# Designing a minibinder for Variovorax UvrY

The target is the response regulator UvrY from an unclassified Variovorax, possibly just one domain of it.

Target sequence: MTTPDLRPGPRLRVVLVEDDPALSARFAQLLRALDGAELAFTASTDADASAWLDAHPHGWDLALIDVFLASGHGFRVLRHCQHRAPGQKVVMMSNYDRDPMRQRALDAGADAFFEKATQLEELIAFCVAHRR

Starting minibinder: SKEEEIEKYIEKFKKLKETEGYKSMENLVLDMFTEFSLKEVVDIILEVLGPEEIVDFLESMNPEMAKFLLRELMKDPEFRKYFEERLQ

In silico complex, binder last:
Amino acid sequence: MTTPDLRPGPRLRVVLVEDDPALSARFAQLLRALDGAELAFTASTDADASAWLDAHPHGWDLALIDVFLASGHGFRVLRHCQHRAPGQKVVMMSNYDRDPMRQRALDAGADAFFEKATQLEELIAFCVAHRR
Amino acid sequence: SKEEEIEKYIEKFKKLKETEGYKSMENLVLDMFTEFSLKEVVDIILEVLGPEEIVDFLESMNPEMAKFLLRELMKDPEFRKYFEERLQ
Repeated sequence: MTTPDLRPGPRLRVVLVEDDPALSARFAQLLRALDGAELAFTASTDADASAWLDAHPHGWDLALIDVFLASGHGFRVLRHCQHRAPGQKVVMMSNYDRDPMRQRALDAGADAFFEKATQLEELIAFCVAHRR
Repeated sequence: SKEEEIEKYIEKFKKLKETEGYKSMENLVLDMFTEFSLKEVVDIILEVLGPEEIVDFLESMNPEMAKFLLRELMKDPEFRKYFEERLQ
């Protein structure tokens, strides 16, 4: 007898740092549709994101951080993730898809960098696949 | 100290302005994001460049970064006045 493995896996707890409300709603919708991930927190500023991350050092598995925010920038948030546990991943994202932006994100300690406009669903799928 | 690091970047920015041009300056701004808040980055730009040079710099760079920096630059009253007068 062959049956699918229906064991629930641990849900990926995602922190989203994005100031565009339409894009934030899109991320929330995609995460709900991907079963296996949930949105633990959303922030629109680097200050709010940094404060939440400092207050919840173990409350998240993945941080998705936009480089350009209406108030601040994502590298400030990344600094607050410097001492994260090995299982916690940080992904920077932007439409500024040139080296040297990608290289600076990686050098500053991000685990990956993705282009927002073309790789949104791929980014979420990649992150869900790595929660194991 | 932070004051010493800011002065170091002011000197780097001035040198690139004189020797290499706006593309090298854009790359230095990317480096500054790893060190400073957005306000601090914009303050360094305002220290080194006059308003006309800032507009030229913004026109030469990646458009998404230009819009990002412009939003913060417009909080400076003197730059905002120059920019708004230029638009008319």

All the structures and binding changes here come from computation, not from experiment.

## Helix 2 and the loop that follows

The first variant, D31W/F36T, is predicted to bind far more weakly than the starting design, which serves as the template. In the template, binder D31 on helix 2 forms a salt bridge with target R104, and binder F36, in the next loop, hydrogen bonds through its backbone to target H73. The variant cannot be placed on the target with confidence. Tryptophan gives up the charge pairing and threonine may reshape the loop, but their effects can't be separated.

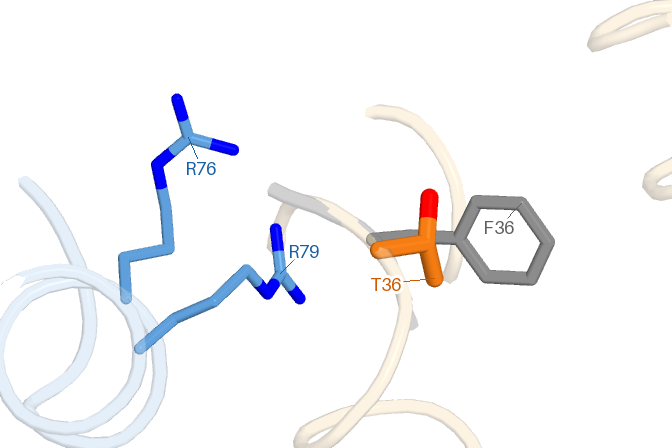
F36T near target R76 and R79, with the old side chain in gray, the new one in orange and target residues in blue. Throughout, dashed lines are the polar contacts of just the one model drawn; the description keeps to bonds found in a majority of the models.

L30W, also on helix 2, is predicted to bind much more weakly. The template's leucine nestles against target Y96, P100, M101 and R104, whereas the tryptophan version has no reliable bound structure. With so many neighbors, the site probably lacks room for a rigid double ring.

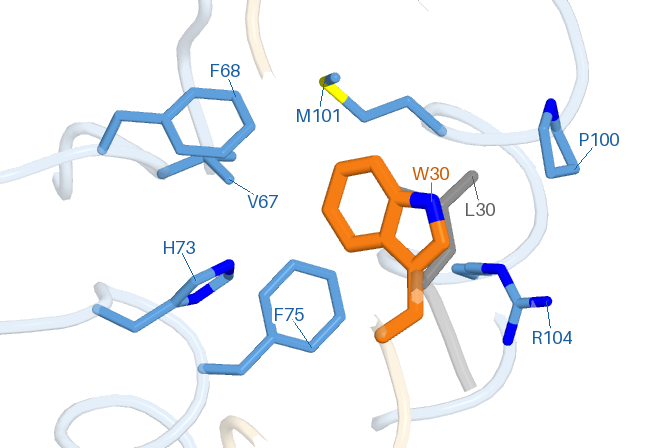
L30W among target residues including F75, P100, M101 and R104.

## Helix 5 and the target's aromatic residues

With F68M on binder helix 5, predicted binding is weaker. The binder's phenylalanine rests against the target's own F68, along with G72 and H73. Methionine keeps two of these partners but loses G72, and binder L30 slips away from target M101. New salt bridges, from binder E26 to target R98 and binder E64 to target K116, evidently don't compensate. A broad, flat ring may cover this surface better than a thin chain.

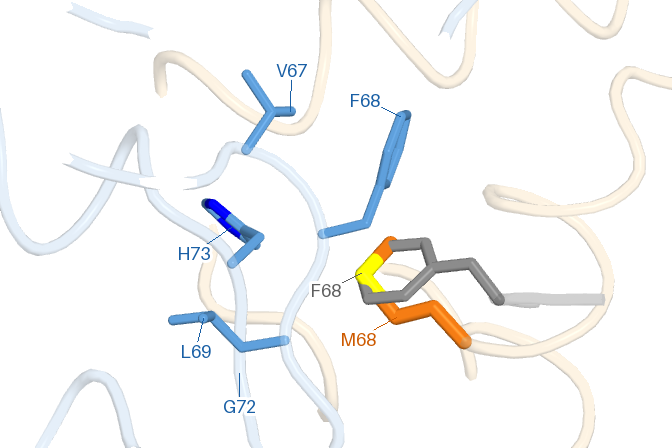
Binder F68M beside target F68, G72 and H73.

F36V/M65Q is predicted to bind far more weakly. Binder M65 normally lies against target F68 and Y96, while binder F36 supplies the backbone bond to target H73. No trustworthy complex emerges for the variant. A polar amide may be a poor partner for those two rings, though the valine in the loop could also be responsible.

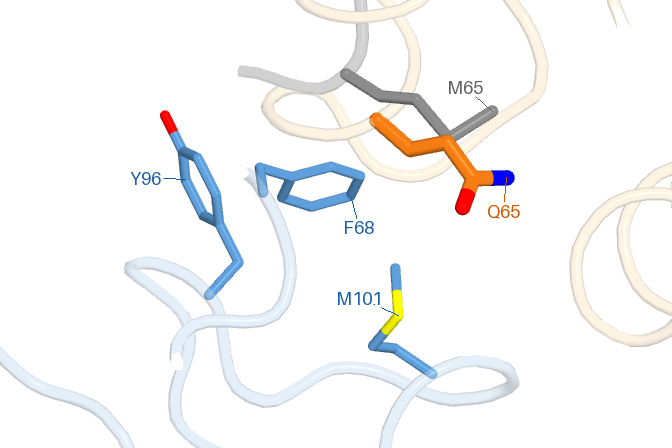
M65Q with target F68, Y96 and M101.

## Helix 2 opposite target H73 and F75

F33S brings a large drop in predicted binding. Binder F33 reaches from helix 2 into a cluster of target rings: F68, H73 and F75. With serine there, the binding geometry becomes uncertain. A tiny polar side chain would presumably leave those rings uncovered.

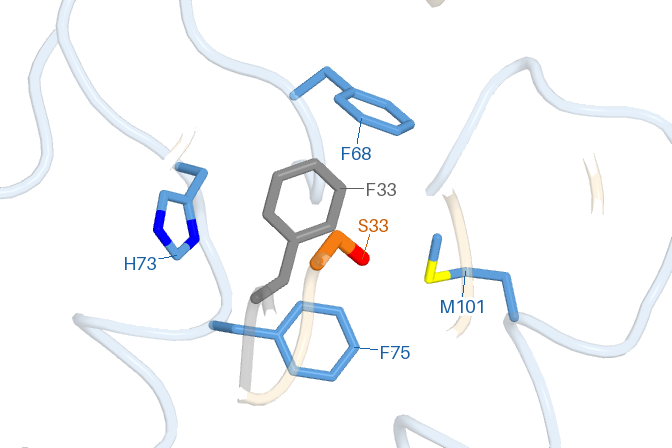
F33S facing target F68, H73, F75 and M101.

E26T/F33N is likewise predicted to bind much more weakly. It alters binder E26, which hydrogen bonds to target Y96, along with the residue that fills the ring cluster, and it yields no dependable arrangement. Asparagine is short and polar, so it may share serine's problem, but threonine may also fall short of Y96.

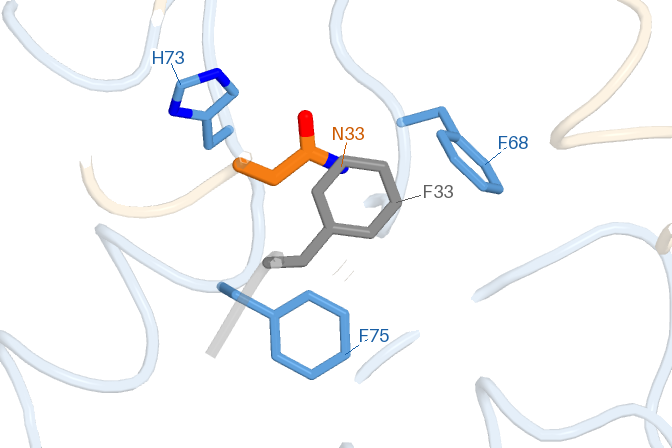
F33N against target F68, H73 and F75.

## Around target F68 and Y96

For E26F/F68L, the prediction is much weaker binding. Phenylalanine at binder position 26 can't reproduce the glutamate's hydrogen bond to target Y96, and leucine at 68 removes the ring that meets target F68, G72 and H73. Either could matter, and the modelled complex is too uncertain to show new contacts.

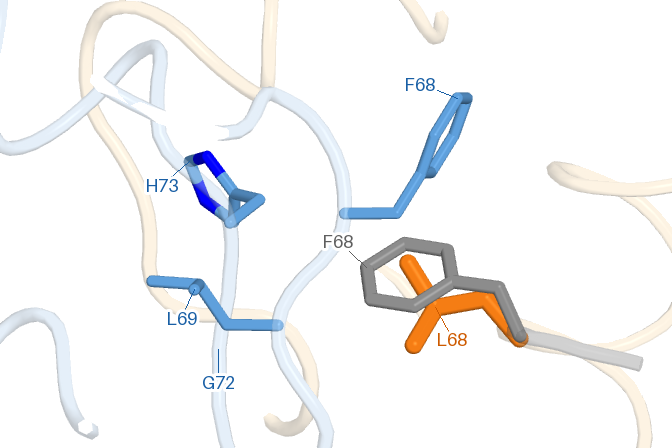
Binder F68L near target F68, L69, G72 and H73.

E35Q/E64Q is predicted to bind more weakly. Binder E35 on helix 2 only grazes target R76 and R79, and Q35 gains a backbone hydrogen bond to R79. Binder E64 on helix 5 leans on target F68 and N95, close to the like-charged D66. Q64 keeps that packing, removes the repulsion and hydrogen bonds to the backbone of target N95 and Y96. These changes look helpful, so the contacts don't explain the decline.

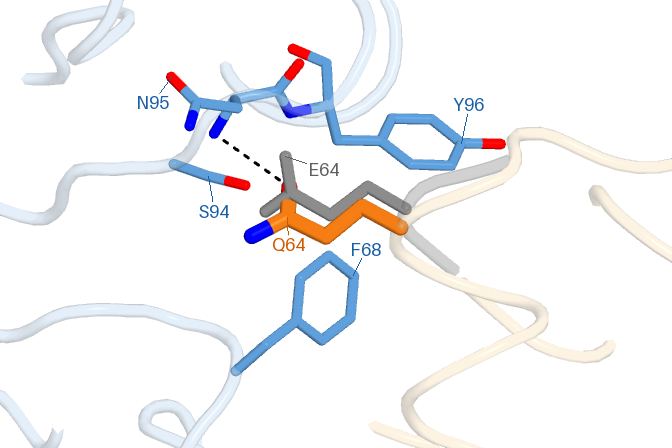
E64Q alongside target F68, S94, N95 and Y96.

E26L/E64K is predicted to bind far more weakly. Lysine at binder position 64 might seem a natural partner for target D66, but target K116 is also nearby, and leucine at 26 forfeits the hydrogen bond to target Y96. Without a credible bound structure, it is unclear which mutation costs more.

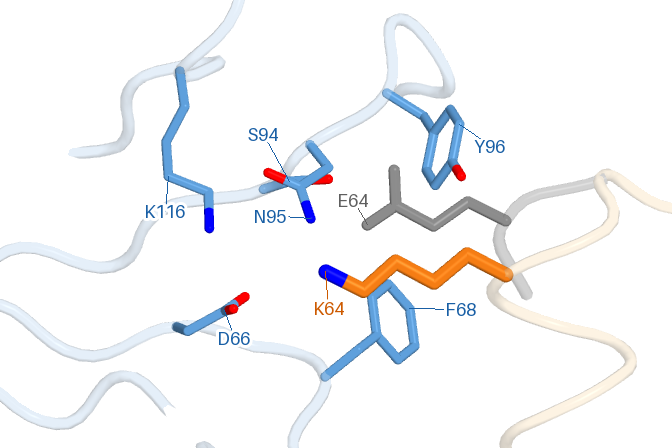
E64K with surrounding target residues including D66, F68, N95 and K116.

Under E35S/F68R, predicted binding falls sharply, and the binder's position on the target is unresolved. Binder E35 has only marginal contact with target R76 and R79, while binder F68 is well engaged with target F68, G72 and H73. Putting a charge into that packing is the likelier problem, though the pair doesn't prove it.

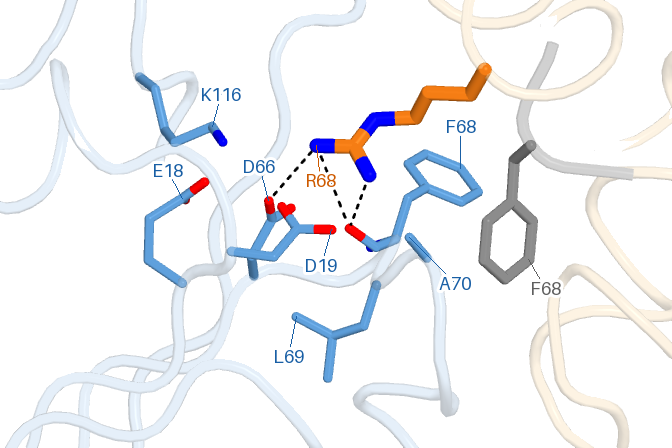
Binder F68R near target residues including D19, D66, F68 and A70.

## Helix 2 between target R104 and the ring cluster

D31E/F33W is predicted to bind much more weakly. Glutamate keeps the charge that binder D31 offers target R104 but lengthens its reach, and tryptophan enlarges the ring facing target F68, H73 and F75. Both look conservative, yet the variant finds no convincing fit.

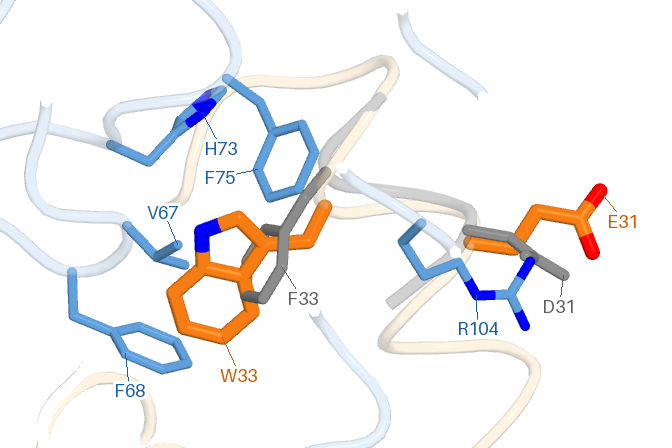
F33W and D31E with target residues including F68, H73, F75 and R104.

F33W alone is also predicted to bind far more weakly, again with no well-defined complex. Tryptophan is therefore enough to cause a large loss, and the effect of D31E remains unknown. The space among target F68, H73 and F75 seems to accept phenylalanine but not a bulkier ring.

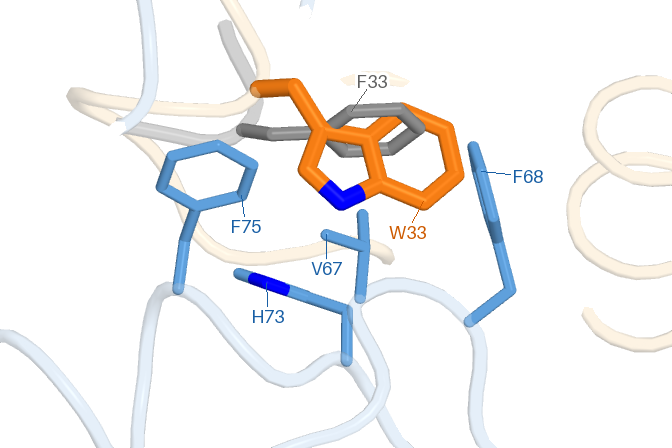
F33W beside target V67, F68, H73 and F75.

F33M is predicted to bind more tightly, and it becomes the template. Methionine keeps the packing against target F68, H73 and F75, and the residue adds a backbone hydrogen bond to H73, although binder F68 loses touch with target G72. A flexible nonpolar chain may fill the cluster while letting the backbone settle into place. That would fit the earlier results: serine and asparagine seem too small and polar, and tryptophan too large.

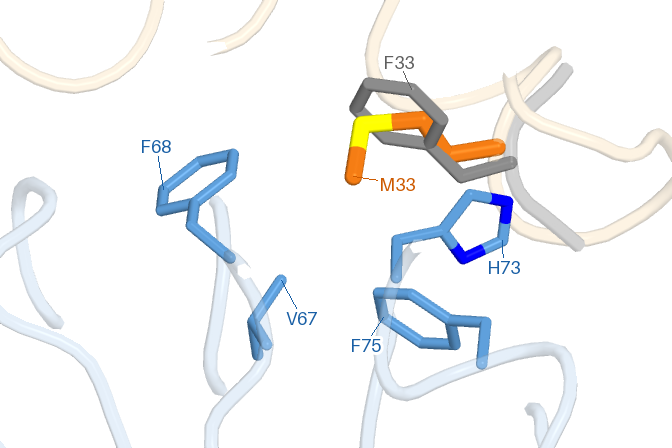
F33M among target V67, F68, H73 and F75.

## Helices 3 and 5 along the target's A70 to H73 loop

Adding L38A/K75H to the new template gives tighter predicted binding, and both mutations carry forward. At binder position 38 on helix 3, alanine touches target G72 just as leucine does. At binder position 75 on helix 5, neither lysine nor histidine holds a steady contact with the target. A smaller residue might sit more easily against the glycine, but the contacts reveal no cause, and neither mutation can take the credit alone.

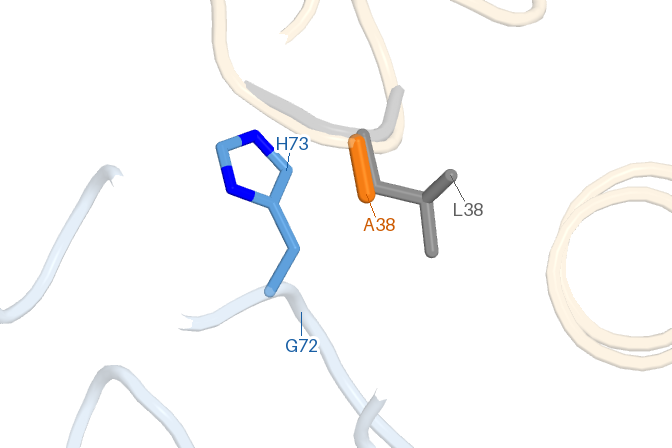
L38A next to target G72 and H73.

R71N leaves predicted binding about the same, so the template keeps its arginine. Binder R71 on helix 5 forms a salt bridge with target D19 in the starting design, but in the current template it rests on target A70, which the shorter asparagine scarcely reaches. Meanwhile, binder E64 gains hydrogen bonds to the backbone of target N95 and Y96 but moves close to the like-charged D66. These shifts may cancel, or the A70 contact may simply contribute little.

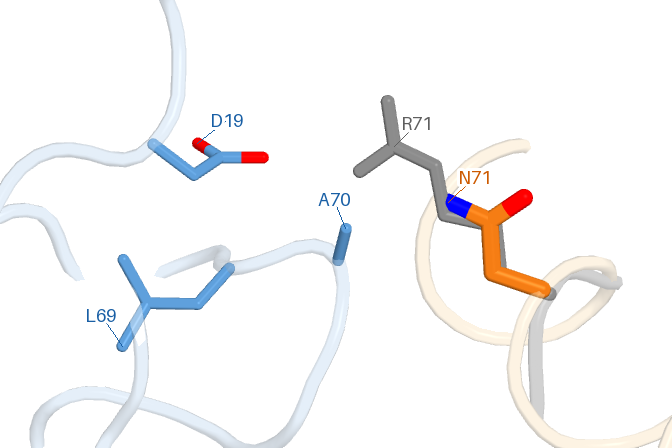
R71N near target D19, L69 and A70.

M65V/E72Y, both on helix 5, is predicted to bind far more weakly than the template. Valine still meets target F68 and Y96, and tyrosine retains the hydrogen bond that binder E72 makes to the backbone of target G72. The visible loss is elsewhere, between binder L30 and target M101. Valine is shorter than methionine and less suited to a helix, so it may shift the packing, but the contacts only partly explain so large a drop, and tyrosine could contribute.

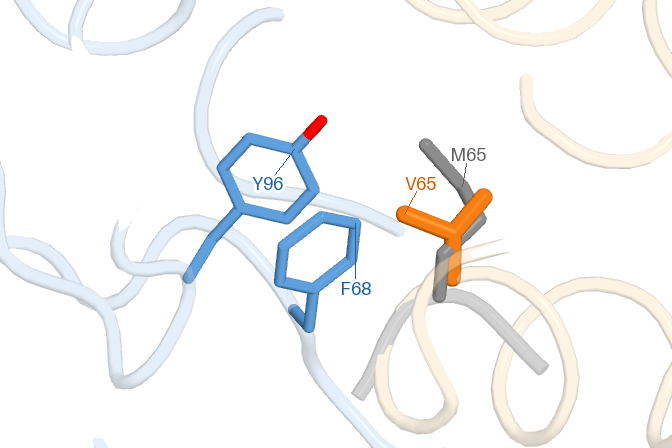
M65V against target F68 and Y96.

## What UvrY wants from a binder

The best design carries F33M/L38A/K75H and is predicted to bind far more tightly than the starting design, with a confidently modelled interface.

Final minibinder: SKEEEIEKYIEKFKKLKETEGYKSMENLVLDMMTEFSAKEVVDIILEVLGPEEIVDFLESMNPEMAKFLLRELMHDPEFRKYFEERLQ

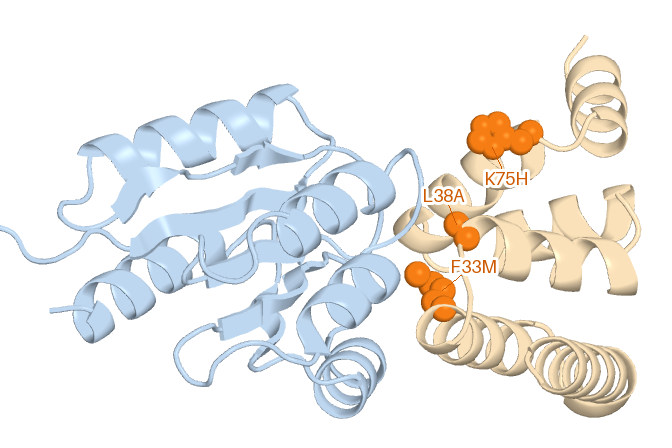
The final complex, with the target in pale blue, the binder in pale orange and the side chains that differ from the start as orange spheres.

The predictions favor a closely fitted nonpolar core, supplied by binder helices 2 and 5. Binder position 33 does best with methionine against target F68, H73 and F75, with phenylalanine next. Position 30 favors leucine over tryptophan beside target Y96, M101 and R104, and position 68 favors phenylalanine over methionine against target F68 and H73. Binder M65, spanning target F68 and Y96, also looks worth keeping, although its replacements only appear in pairs.

Around that core, the best model keeps polar partners: binder E26 for target Y96, binder D31 for target R104, binder K23 for target D97, and binder E72 for the backbone of target G72. Binder residues 33 and 36 both make backbone hydrogen bonds to target H73. Their individual contributions remain unresolved. Alanine at binder position 38 and histidine at 75 are favored as a pair, while position 71 accepts arginine or asparagine.

The predictions argue most clearly against tryptophan at binder position 30 or 33, and against a small polar residue at 33. They also discourage trading core packing for extra polar contacts, since new salt bridges or hydrogen bonds can accompany weaker predicted binding.